# Nanobody substitutions against a DUF4258 domain-containing protein

The target was a DUF4258 domain-containing protein from Pseudomonadota.

Target sequence: MAERNIPEALLLELLDIGDTRYKDSERLWIAMSVADRHDNLICAAVVLEDRLVVKTIMHHFCWEE

Starting nanobody, numbered sequentially: QVQLVESGGGLVQAGGSLRLSCAASGYTSSIIIMGWFRQAPGKEREGVAAMILRNGPPLYADSVKGRFTISRDKGKNTVYLQMDSLKPEDTATYYCAALELLGYDDFYNHWGQGTQVTVSS

Every structure and binding outcome described here was predicted by computation, not measured.

## L99G + F107Y

L99G + F107Y scored below the starting design, which remained the current lead. The variant could not be placed reliably on the target. In the lead's CDR3, L99 lay against target L52 and V54, and F107 against target L11 and V54. Removing one side chain and adding a hydroxyl to the other may have suited this nonpolar patch poorly.

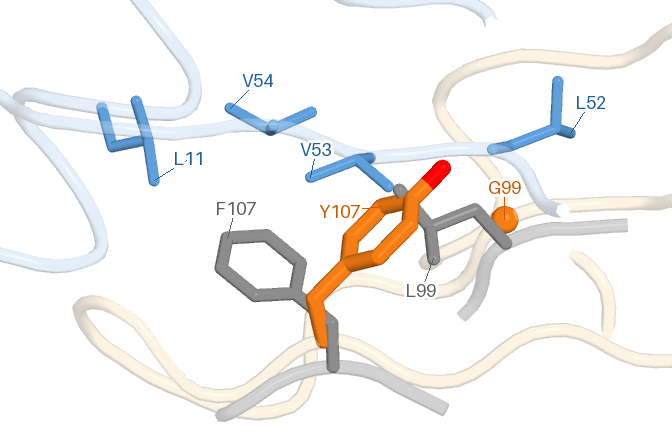
F107Y and L99G near target L11, L52 and V54, with old side chains in gray, new ones in orange and target residues in blue. In every panel, a dashed line is a polar contact in that particular model; only those that persist from model to model count as bonds in the text.

## N55R + P57S + L101F + Y104W

With N55R + P57S + L101F + Y104W, predicted affinity was essentially unchanged, and the current lead was kept. In CDR2, R55 gained hydrogen bonds to the backbone of target D16 and G18, while S57 gave up proline's packing on target T20, Y22 and L28. In CDR3, F101 lost target L12, and W104 shifted from target P7 to N5. Gains and losses may have cancelled.

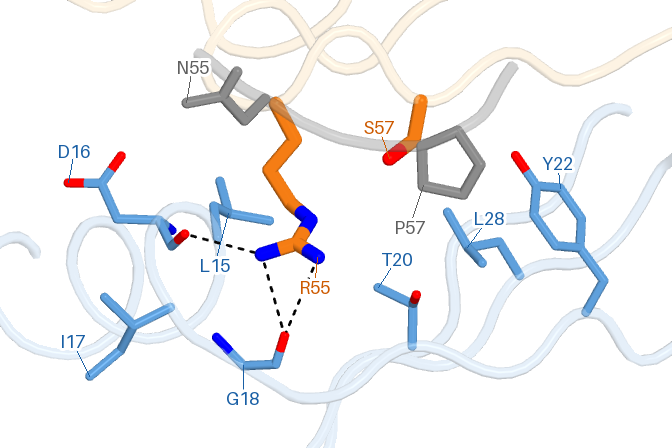
N55R and P57S near target L15, D16, G18, T20, Y22 and L28.

## G35N + A50W + R54W + L59E

G35N + A50W + R54W + L59E ranked far lower, with no dependable binding pose. Binder G35 and A50 had sat near target L52, where larger residues may not fit. R54W removed a salt bridge with target D16, and L59E put a charge where leucine had contacted target Y22, L28 and V46. Any of these could have contributed.

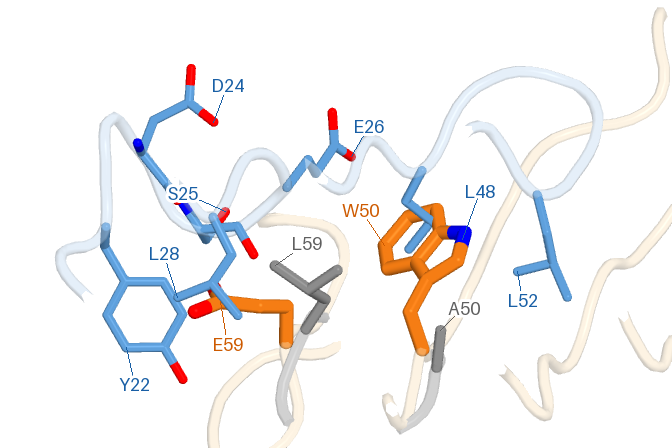
L59E and A50W, overlaid on the lead's pose, near target Y22, E26, L28, L48 and L52.

## I32D + I52N + F107Y + N109K

I32D + I52N + F107Y + N109K was predicted to impair binding severely, and its placement was uncertain. Binder I32 (CDR1) and I52 (CDR2) had both covered target L15, a helix leucine that polar replacements would probably shield poorly. N109, previously hydrogen-bonded to the backbone of target L52, became a positive charge near target R51.

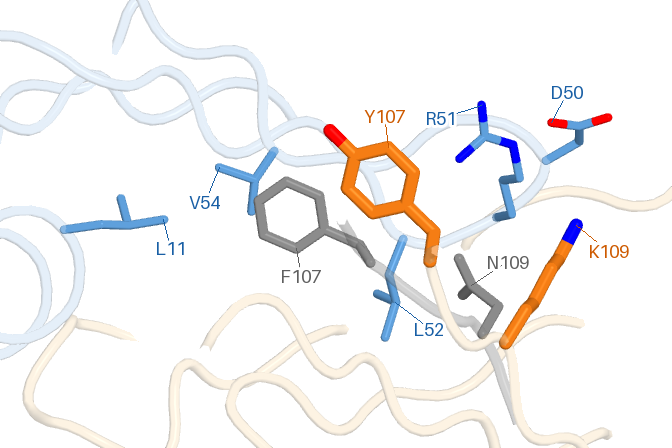
F107Y and N109K, overlaid on the lead's pose, near target L11, R51, L52 and V54.

## P58F + L101M + Y104F + D105T

P58F + L101M + Y104F + D105T was predicted to strengthen binding and became the current lead. Binder Y104 had packed only on target P7, whereas F104 also reached target L11, T56 and M58. Its backbone hydrogen-bonded to target T56, whose bond with binder D105 was lost. F58 kept the backbone bond to target Y22, and M101 kept target E8, L11 and L12. Losing the hydroxyl plausibly let ring 104 settle among nonpolar side chains, although no substitution was tested alone.

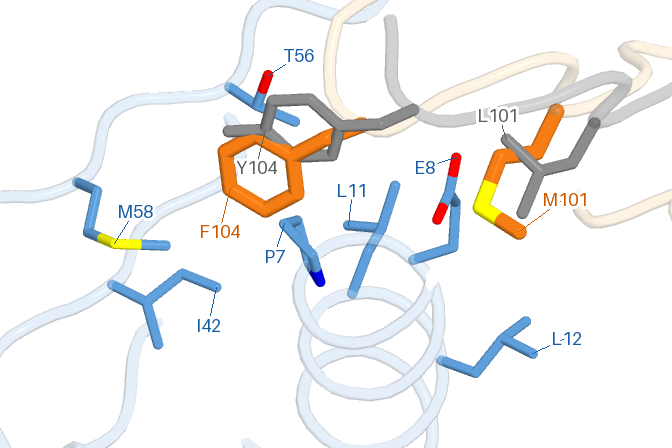
Y104F and L101M near target P7, E8, L11, L12, T56 and M58.

## I52H + F104I

I52H + F104I scored far below the current lead. Binder H52 traded packing on target L15 and L28 for a hydrogen bond to the L15 backbone and contact with target D16. Binder I104 lay along target I6, P7, E8 and L11 but lost T56 and M58, suggesting that the shorter, branched side chain could not fill the ring's site.

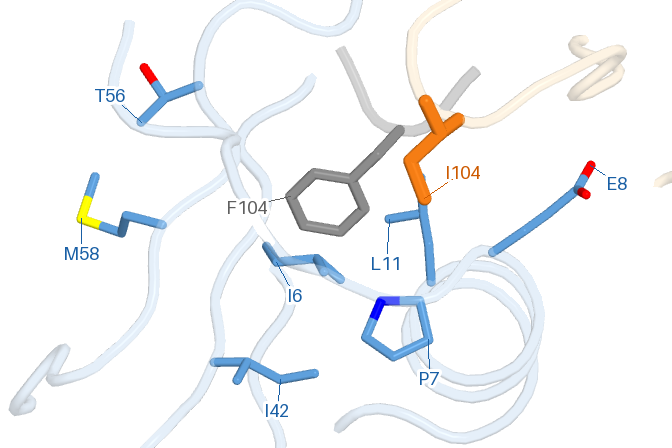
F104I near target I6, P7, E8, L11, T56 and M58.

## N55Y + L59V + G103I + N109W

Predicted affinity decreased sharply with N55Y + L59V + G103I + N109W, and no convincing complex emerged. Binder L59 had spanned target E26, R27, L28, V46 and L48, perhaps too far for valine. The other substitutions added bulk near target D16 (N55Y), E8 and L11 (G103I), and L52 (N109W), so crowding was also possible.

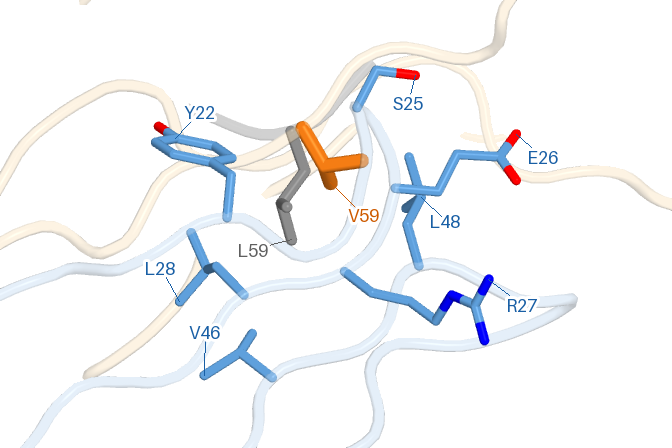
L59V, overlaid on the lead's pose, near target E26, R27, L28, V46 and L48.

## L99H + F104G

L99H + F104G ranked much lower than the current lead. Binder H99 still touched target L52 and hydrogen-bonded to its backbone, but lost target V54. Binder G104 only grazed target I6, giving up all of the ring's packing and the bond to target T56. That emptied site was the likelier cause.

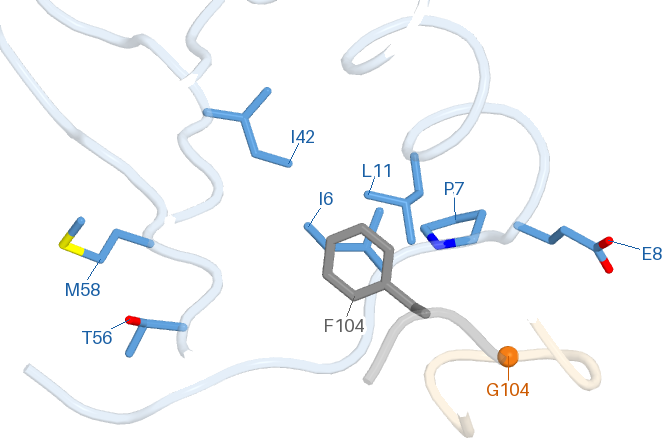
F104G near target I6, P7, L11, T56 and M58.

## P57A + L99A

P57A + L99A was predicted to improve binding and was carried forward as the current lead. Binder A57 only brushed target T20, which proline had packed against, and A99 kept target L52 but not V54. Nearby, binder L59 regained target Y22, while I52 lost target L15. These contacts did not clearly explain the gain, but position 99 evidently did not need a large side chain.

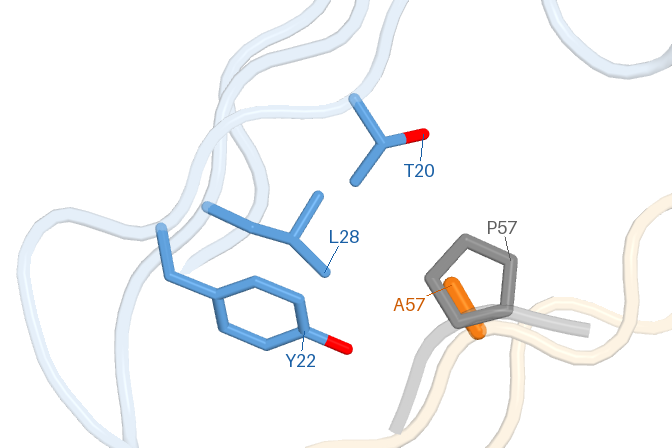
P57A near target T20, Y22 and L28.

## R54K + L59W + T105S + N109D

R54K + L59W + T105S + N109D was predicted to weaken binding greatly and gave no trustworthy pose. Tryptophan may have been too large for binder L59's site around target L28, V46 and L48. Lysine kept R54's charge but perhaps not its fit against target L12, L15 and D16. In CDR3, T105 had made little contact, while N109 had bonded to the backbone of target L52.

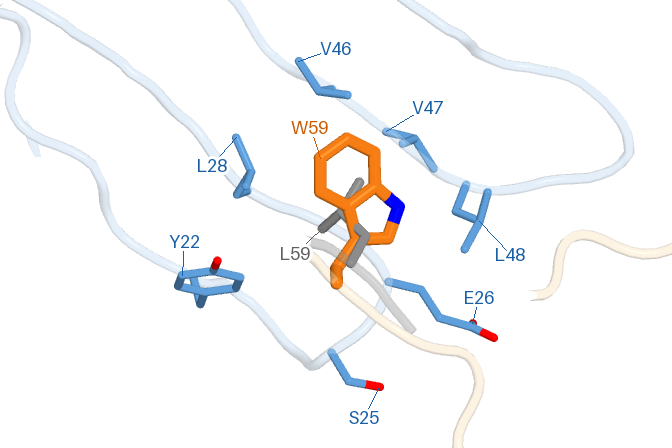
L59W, overlaid on the lead's pose, near target Y22, E26, L28, V46 and L48.

## Y108E + N109D

Y108E + N109D ranked about level with the current lead and was not adopted. Binder position 108 made no lasting contact with either side chain. D109 exchanged its hold on target L52 for a salt bridge with target R51, while the bridge between binder R54 and target D16 disappeared. This tolerance suggested that N109D was not the main problem in the previous variant.

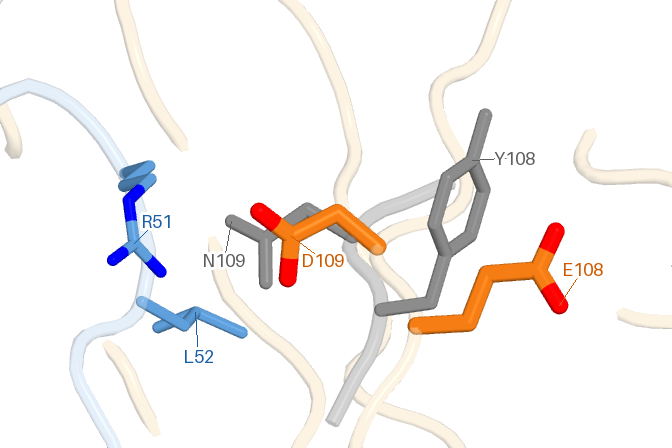
N109D and Y108E near target R51 and L52.

## L102N + D106N + Y108E + N109D

Predicted affinity increased with L102N + D106N + Y108E + N109D, making it the current lead. Binder N102, like the leucine before it, skimmed target E8. Positions 106 and 108 stayed clear, and D109 now only grazed target R51 and L52. Elsewhere, binder I52 and N55 gained target L15, and F104 gained target L10. Since Y108E + N109D alone had been neutral, adding L102N + D106N apparently made the difference, perhaps through the shape of CDR3.

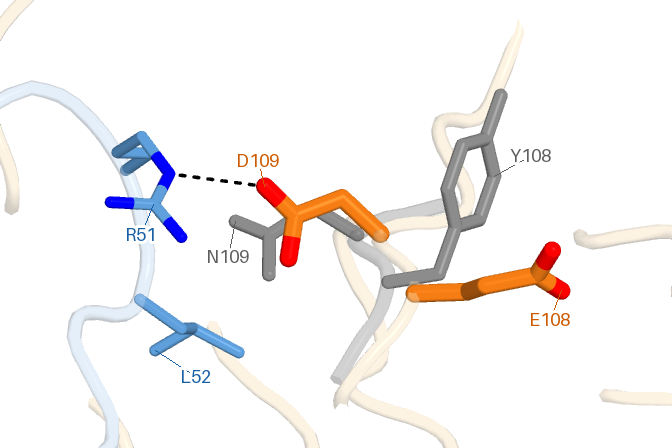
N109D and Y108E near target R51 and L52.

## L59Y + M101N + G103K + F104I

L59Y + M101N + G103K + F104I scored well below the current lead, by a large margin, and its binding mode was unresolved. F104I removed a ring that now contacted target P7, L10, L11, L14, I42, T56 and M58. M101N put a polar group by target L11 and L12, G103K replaced a glycine whose backbone bonded to target E8, and L59Y added bulk by target L28. Their effects could not be separated.

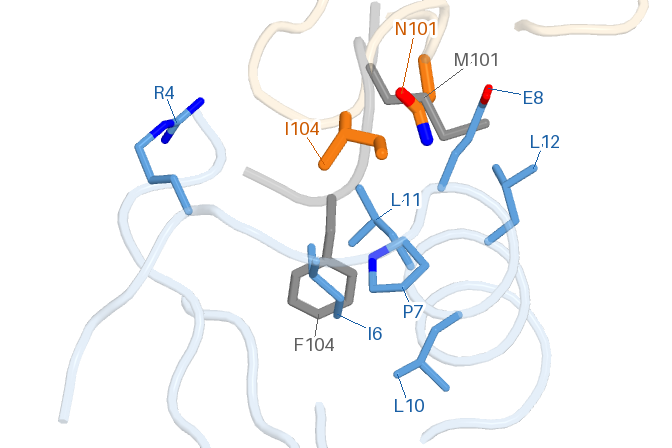
F104I and M101N near target P7, E8, L10, L11 and L12.

## F58P + M101I + F104Y + F107L

F58P + M101I + F104Y + F107L was predicted to impair binding heavily. Binder P58 and I101 preserved their predecessors' contacts, but Y104 left the phenylalanine's site and barely reached target N5. Binder L107 kept target V54 while losing L11 and T56, and G103 lost its bond to target E8. CDR3 seemed to have loosened from the target helix.

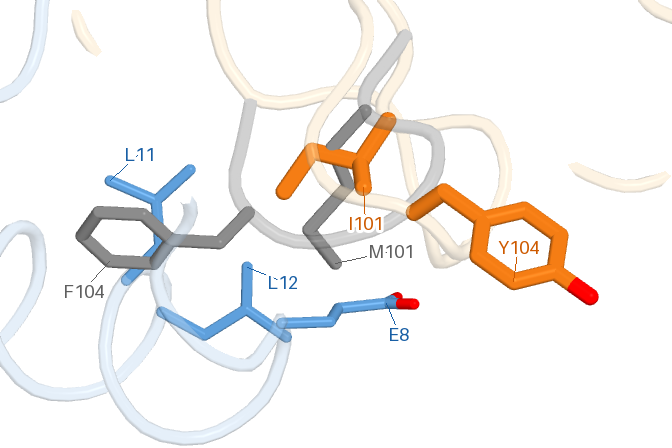
F104Y and M101I near target E8, L11 and L12, with the lead overlaid on the variant's pose.

## N55K + F58P + M101I + F104Y

N55K + F58P + M101I + F104Y also ranked far lower, even with binder F107 retained. P58 and I101 again held their contacts, while Y104 moved out to target N5, I6 and P7, consistent with the nonpolar site disfavoring a hydroxyl. Binder K55 swapped hydrogen bonds with target L15 and T20 for one to the backbone of target G18.

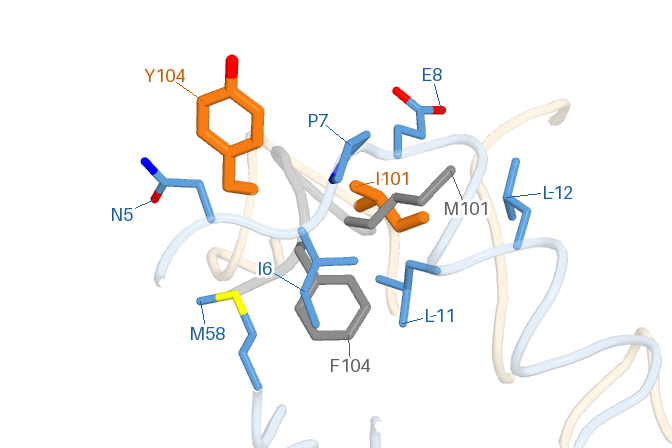
F104Y and M101I near target N5, I6, P7, E8, L11 and L12.

## A57L + F58Y + L59M + F107L

A57L + F58Y + L59M + F107L brought a large decrease in predicted affinity. Binder L57 gained packing on target T20, and Y58 kept the backbone bond to target Y22. However, M59 lost target Y22, R27 and L48, and L107 again lost target L11 and T56. Binder I32 and N55 also stopped packing on target L15. Even hydrophobic replacements appeared to fit less well at 59 and 107.

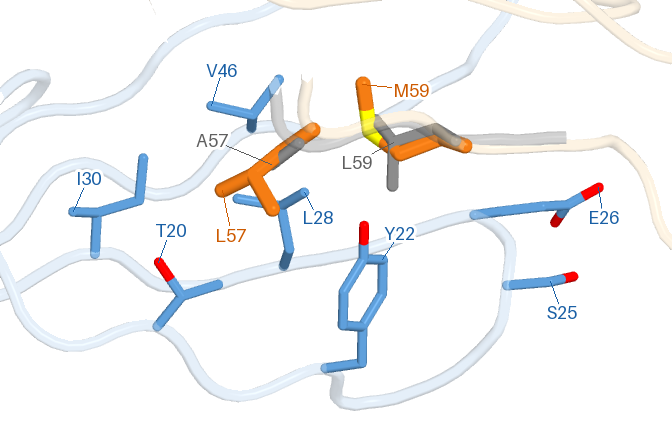
L59M and A57L near target T20, Y22, E26, L28 and V46.

## What the predictions favored

The best design was the lead obtained with L102N + D106N + Y108E + N109D, which also carried P57A + P58F + L99A + L101M + Y104F + D105T. It ranked far above the starting nanobody, with a confidently predicted interface.

Final sequence: QVQLVESGGGLVQAGGSLRLSCAASGYTSSIIIMGWFRQAPGKEREGVAAMILRNGAFLYADSVKGRFTISRDKGKNTVYLQMDSLKPEDTATYYCAAAEMNGFTNFEDHWGQGTQVTVSS

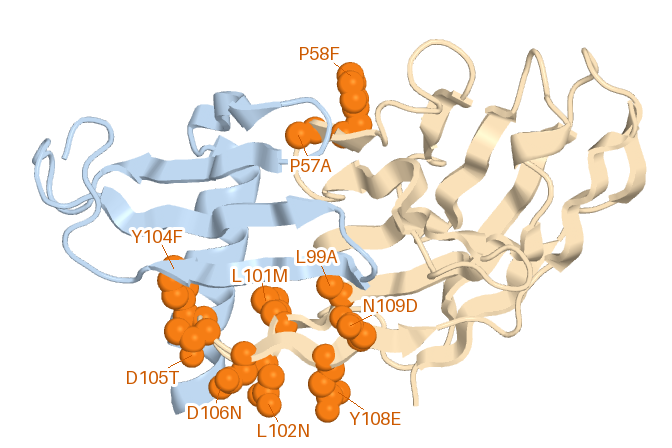
The final complex, with the target in pale blue, the binder in pale orange and side chains that differ from the start as orange spheres.

The predictions favored closely fitted nonpolar side chains, although every variant combined substitutions, so individual preferences remain inferences. In the binder's CDR3, they favored phenylalanine at 104 among target L10, L11, L14, I42 and M58, phenylalanine at 107 over target L11 and V54, and methionine at 101 against the helix. In CDR2, they favored leucine at 59 against target L28, V46 and L48, with binder I32, I52, R54 and N55 around target L15. Alanine sufficed at 57 and 99, and polar residues suited the peripheral positions 102, 106, 108 and 109.

The unchanged framework also contributed: binder F37 packed on target L48 and L52, while R45, G47 and Y60 hydrogen-bonded to target D50, E49 and S25, respectively. The predictions argued against replacing binder L59, F104 or F107, even with similar residues, and against polar side chains at binder positions 32 and 52.